Designing a nanobody against a Roizmanbacteria 8-oxo-dGTP diphosphatase

A tryptophan on a β-strand is the landmark of this site on the 8-oxo-dGTP diphosphatase of Candidatus Roizmanbacteria. Around it lie other aromatic residues, a glycine, a glutamate and a pair of helical valines. All structures and binding effects described here are computed rather than measured, and they may be mistaken.

The target sequence is: MYEQYLIVYCLAAFIIDSKNRILIVKKSSSEQIDAGMWVVPGGKVHQDEHVVDALKREVKEEVGLSVVSFQWIGEDVFKNSGKYFHGAHFMCKVKSSKKIVLENKLEDFRWITKNEVDGFQIPKGIKRDILNVFKNYRLQ

The starting nanobody is: QVQLVESGGGLVQAGGSLRLSCAASGSLSDASFVGWYRQAPGKQRELVAAIFIGNSIYYADSVKGRFTLSRDNAKNTVYLQMNSLKPEDTAVYYCNVFKGGNYWGQGTQVTVSS

Residues are numbered sequentially along each chain, not by an antibody scheme. The landmark is target W72, and in the starting model binder S32 and F33 (CDR1), F52 (CDR2) and F98 (CDR3) all lie against it. Every change is made to the binder, and each trial builds on the incumbent, the best design so far.

Under V34→L and F98→H, the changes of trial 1, predicted affinity falls steeply. Binder V34, in CDR1, has no lasting contact with the target, whereas F98 lies along target W72, I73, G74 and E75. Histidine is smaller and more polar and may cover that strand poorly, though leucine could also disturb the binder's own packing. The variant cannot be placed reliably on the target, so there are no new contacts to help separate the two.

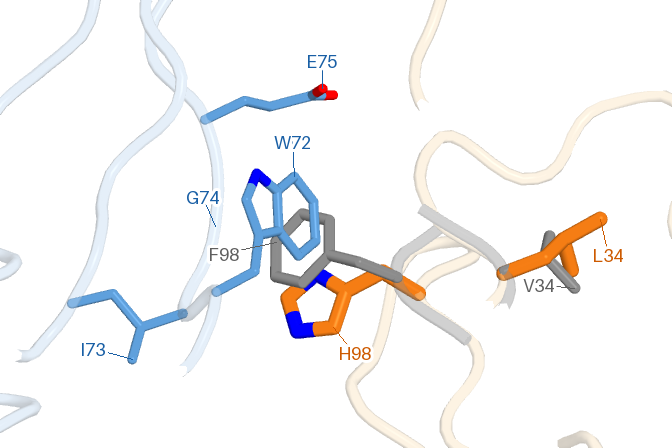
F98→H and V34→L with target W72, I73, G74 and E75, with old side chains in gray, new ones in orange and target residues in blue. The close-ups each come from a single predicted structure, whose polar contacts are dashed; the description keeps to bonds found in a majority of the models.

Trial 2 carries D30→G, F52→M and F98→Y, and is predicted to underperform the incumbent badly, with no dependable binding position. Binder D30, in CDR1, makes no steady contact, but F52 nestles among target H50, V51, V52, W72 and F90. Methionine replaces its rigid ring with a flexible chain, tyrosine adds a hydroxyl at 98, and glycine may loosen CDR1. Any of these could contribute.

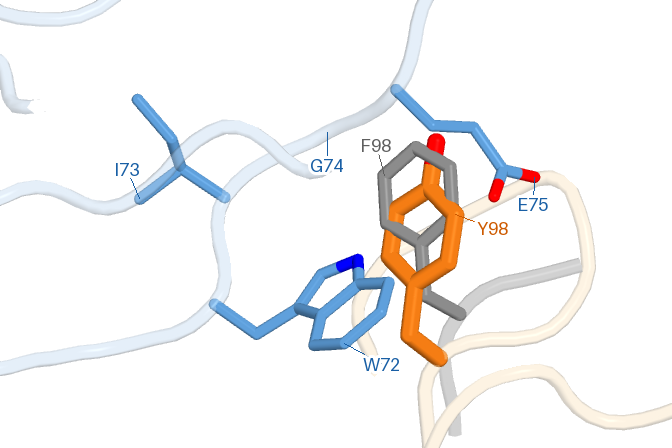
F98→Y with target W72, I73, G74 and E75.

The F52→M, I53→L and F98→Y variant of trial 3 is expected to bind far less strongly, and again has no clear bound arrangement. Binder I53, in CDR2, rests against target Y9 and H86, and leucine moves its branch point. D30 is intact this time, so suspicion falls on the two changes shared with trial 2, although neither is isolated.

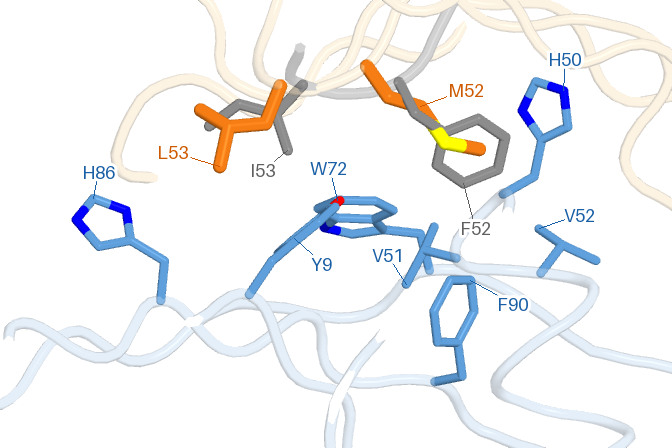
F52→M and I53→L with target Y9, H50, V51, V52, W72, H86 and F90.

With F52→L, S56→N and F98→L in trial 4, computed affinity drops sharply and the complex becomes uncertain. Binder S56, in CDR2, only grazes target H50. The two leucines stay hydrophobic but give up the flat faces that meet target W72, which is a plausible cost, though the three changes cannot be told apart here.

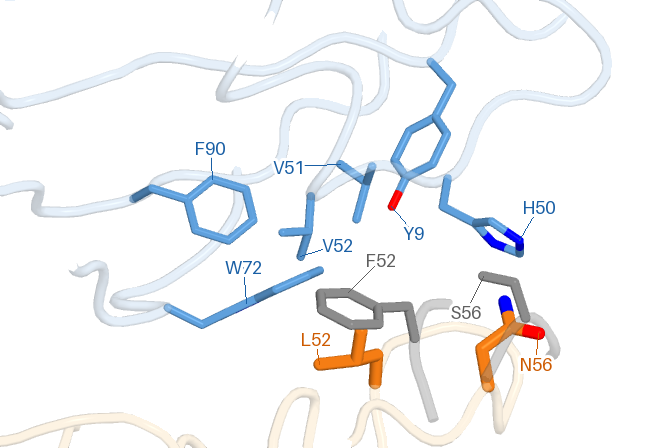
F52→L and S56→N with target Y9, H50, V51, V52, W72 and F90.

Trial 5 carries N102→L alone and outperforms the incumbent in predicted binding. This CDR3 asparagine brushes target Q71, W72 and I73. Leucine keeps those light contacts and just reaches target N136. A nonpolar side chain may suit the neighborhood of I73, but the contacts differ too little to explain much. The L102 design becomes the incumbent.

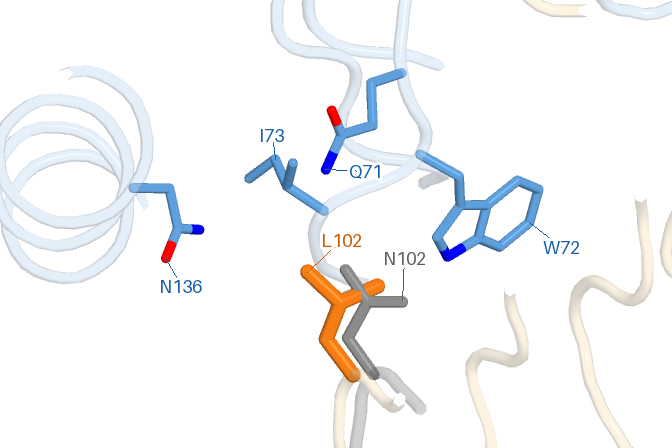
N102→L with target Q71, W72, I73 and N136.

The F52→L variant of trial 6 is predicted to bind much less strongly, with no trustworthy placement. Here the position is tested alone. Phenylalanine spans the target's helical V51 and V52 and the rings of H50, W72 and F90, and leucine presumably cannot fill that space. Being hydrophobic is apparently not enough, and this change could by itself account for trial 4.

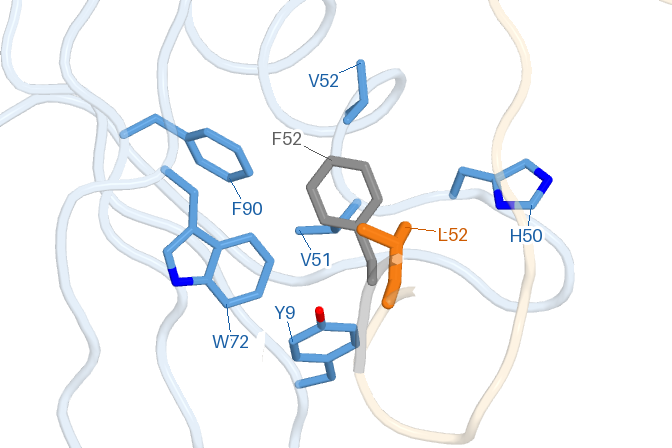
F52→L with target Y9, H50, V51, V52, W72 and F90.

Under S32→Y, in trial 7, modelled affinity moves far downward and the binder finds no settled position. Serine sits against target W72 and hydrogen-bonds to target E75. Tyrosine also has a hydroxyl, but holds it much farther from the backbone, so it likely loses that bond while crowding a tight spot.

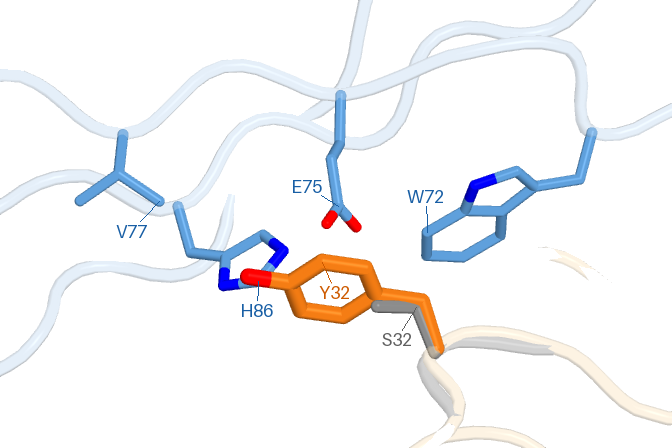
S32→Y laid onto the earlier design's pose, with target W72, E75, V77 and H86.

Trial 8 carries F98→L and falls far short of the incumbent in predicted binding, without a credible complex. Binder F98 covers the target strand from W72 to E75, where G74 has no side chain. A flat ring can lie close over such a stretch, and branched leucine probably cannot. Both leucines of trial 4 are therefore costly on their own.

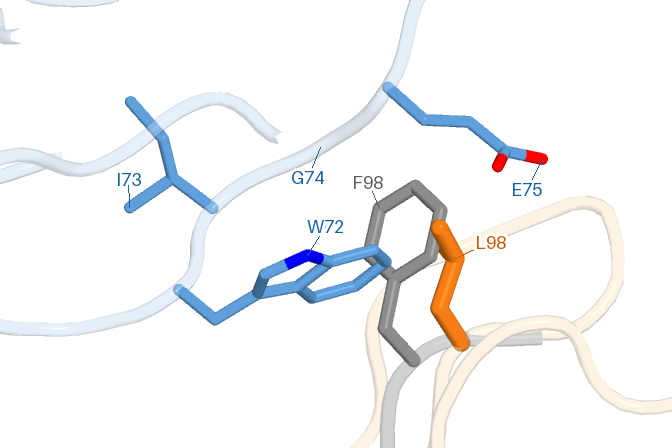
F98→L with target W72, I73, G74 and E75.

The I53→F, I57→L and L102→N variant of trial 9 is expected to bind more strongly. In the incumbent, binder I53 leans only on target Y9. F53 meets target Y9, W72 and H86 and adds a backbone hydrogen bond to Y9, suggesting that a ring suits this aromatic cluster. Also in CDR2, position 57 goes from skimming target H50 to forming a backbone hydrogen bond with it, and binder Y58 settles against H50 too. The restored N102 loses the faint contact with target N136. The gain belongs to the set, and all three changes are carried forward.

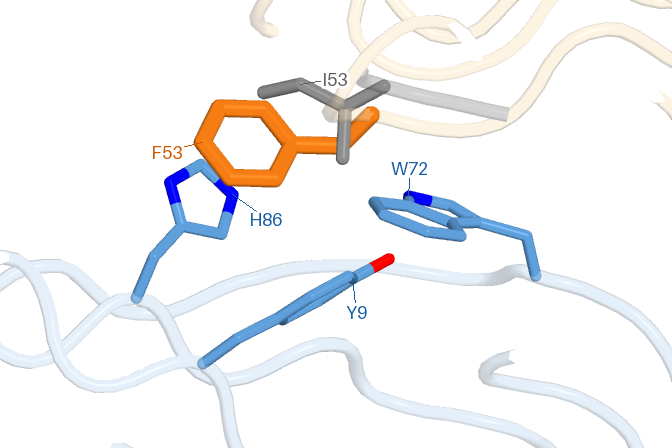
I53→F with target Y9, W72 and H86.

Under L57→I and N102→V, in trial 10, predicted affinity moves upward. Binder V102 sits firmly against target I73, which asparagine only brushed, a natural pairing of hydrophobic side chains. The restored I57 gives up the backbone bond to target H50. Elsewhere, binder S56 gains a hydrogen bond to H50, and framework Y37 gains one to the backbone of target F70. Binder F53 loses its backbone bond to target Y9, and Y58 leaves target F70. With so much shifting, neither change can take sole credit. This design becomes the incumbent.

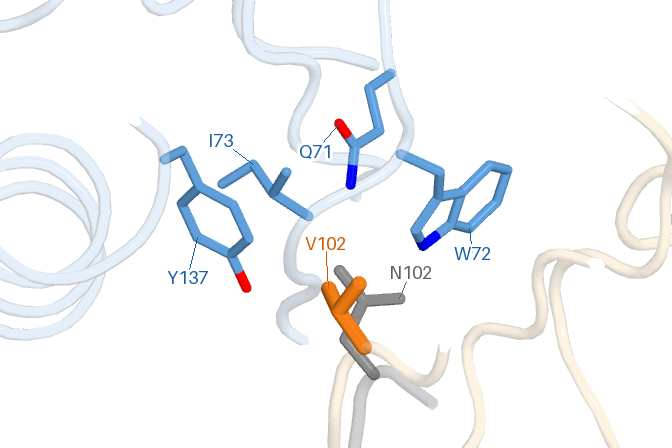
N102→V with target Q71, W72, I73 and Y137.

Trial 11 carries S32→F, S56→L and F98→A, and its predicted binding is far below the incumbent's, with no reliable placement. The two serines give up the hydroxyls available to target E75 and H50, and alanine removes the ring over the W72 strand. The result agrees with trials 7 and 8 but says little about position 56 by itself.

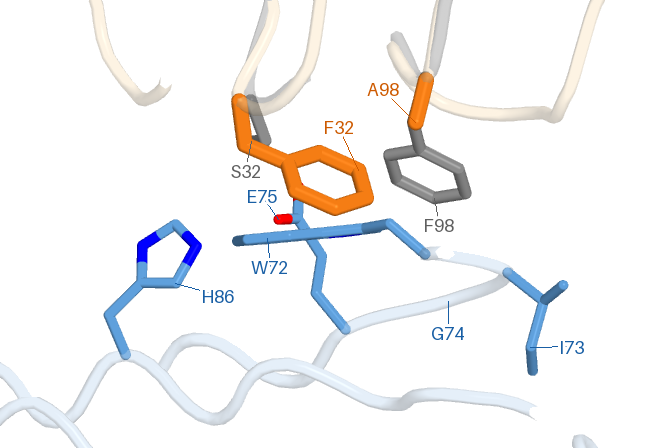
S32→F and F98→A laid onto the earlier design's pose, with target W72, I73, G74, E75 and H86.

The F98→Y variant of trial 12 is expected to bind about as strongly as the incumbent. Tyrosine lies along the same target residues, W72 through E75, so the six-membered ring seems to be what matters, and the hydroxyl brings no evident benefit. This points toward F52→M as the trouble in trials 2 and 3, although those were built on a different design. The incumbent keeps F98.

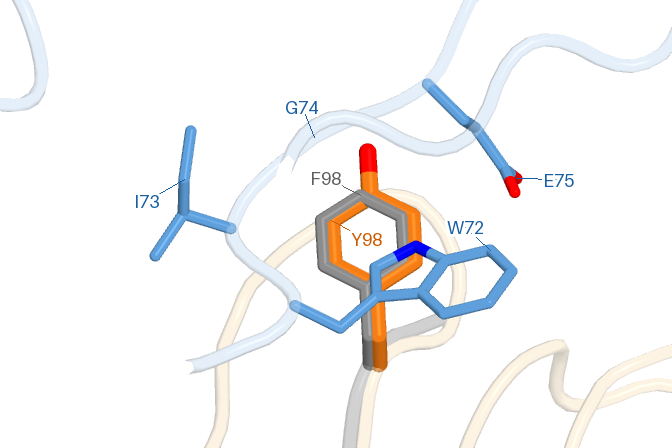
F98→Y with target W72, I73, G74 and E75.

With F52→R and F53→W in trial 13, computed affinity falls a long way and no convincing complex emerges. Arginine brings a charge to the largely nonpolar pocket that F52 fills. Binder F53 now fits among target I7, Y9, W72 and H86, where tryptophan may be too large. Given the sensitivity of position 52, tryptophan cannot be judged separately.

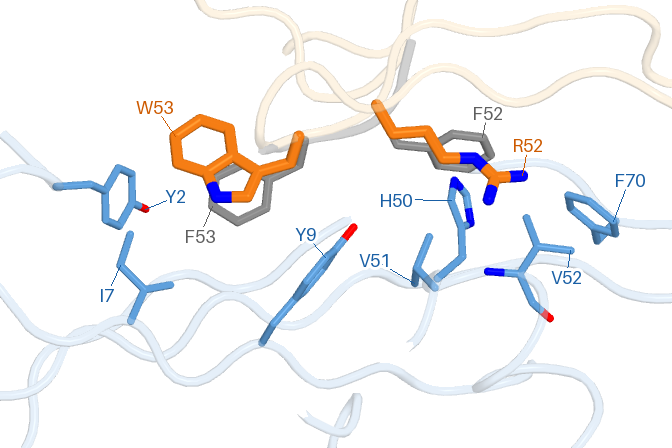
F52→R and F53→W laid onto the earlier design's pose, with target Y2, I7, Y9, H50, V51, V52 and F70.

Trial 14 carries Y58→K and is predicted to underperform the incumbent by a wide margin, leaving its position on the target unresolved. This CDR2 tyrosine rests on target H50 and V52. Lysine is long but narrow and charged, and probably cannot replace the ring's broad cover of those side chains.

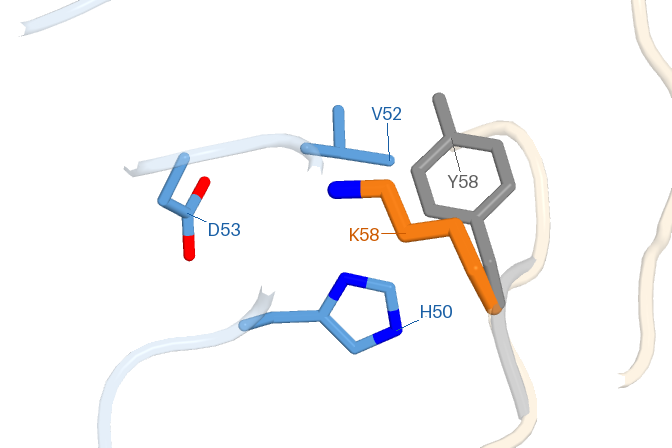
Y58→K laid onto the earlier design's pose, with target H50, V52 and D53.

The F52→S variant of trial 15 is expected to bind far more weakly, and it too lacks a well-defined complex. Small, polar serine would leave the space among target V51, V52, W72 and F90 mostly empty. Together with trial 6, this suggests that the pocket needs the bulk and shape of the ring.

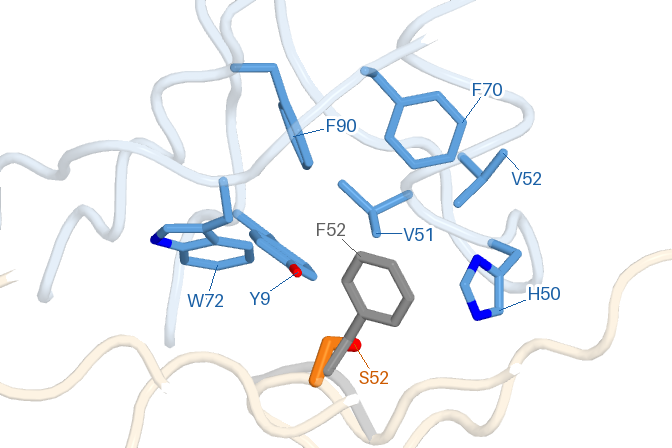
F52→S laid onto the earlier design's pose, with target Y9, H50, V51, V52, F70, W72 and F90.

Under F33→L and I57→W, in trial 16, predicted affinity declines sharply and the bound arrangement is again uncertain. Binder F33 lies against target W72, while I57 has only a glancing contact with target H50. Losing a ring beside W72 may be responsible, or a bulky tryptophan may distort CDR2. The trial cannot distinguish these.

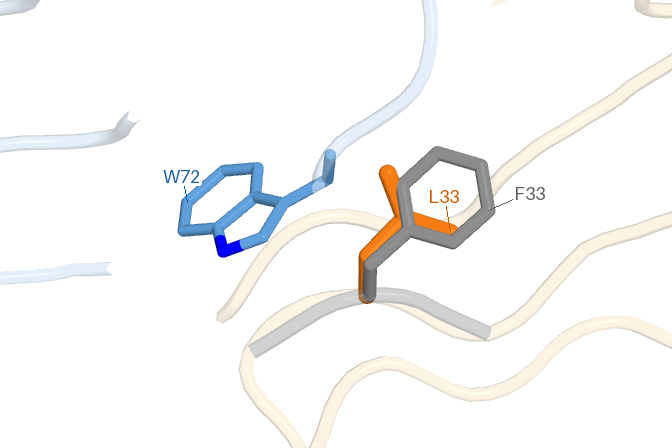
F33→L laid onto the earlier design's pose, with target W72.

The best design overall is that of trial 10. It differs from the start only by I53→F and N102→V, its interface is modelled with confidence, and it is predicted to bind far better than the starting nanobody.

Its sequence is: QVQLVESGGGLVQAGGSLRLSCAASGSLSDASFVGWYRQAPGKQRELVAAIFFGNSIYYADSVKGRFTLSRDNAKNTVYLQMNSLKPEDTAVYYCNVFKGGVYWGQGTQVTVSS

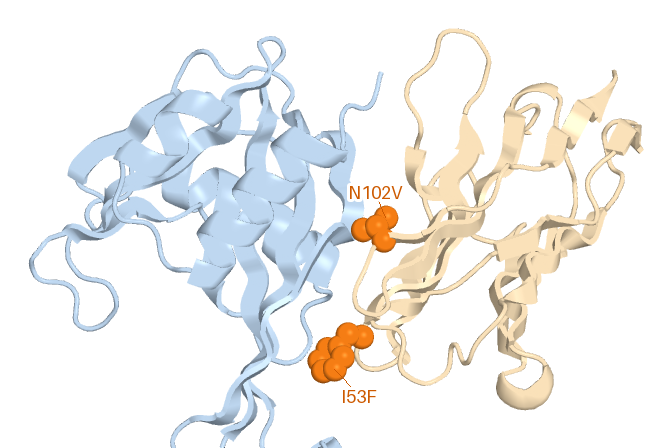
The whole final complex, with the target in pale blue, the binder in pale orange and the side chains that differ from the start as orange spheres.

For this target, the predictions favor a binder that surrounds W72 with aromatic rings. They favor phenylalanine at binder position 52, in the pocket by target V51, V52 and F90, phenylalanine or tyrosine at 98 over target G74, and tyrosine at 58 against target H50 and V52. Position 32 appears to need a small hydrogen-bonding side chain that can reach target E75. Phenylalanine at 53, among target I7, Y9 and H86, and a compact hydrophobic residue at 102, against target I73, belong to the favored design, although F53 and V102 each arrived with other changes. Binder F33 and S56, and framework Y37, L47 and W104 along target F70 and Q71, complete the interface but are not tested singly. The predictions argue against aliphatic or small polar replacements for the rings at 52 and 98, lysine at 58, and bulk at 32.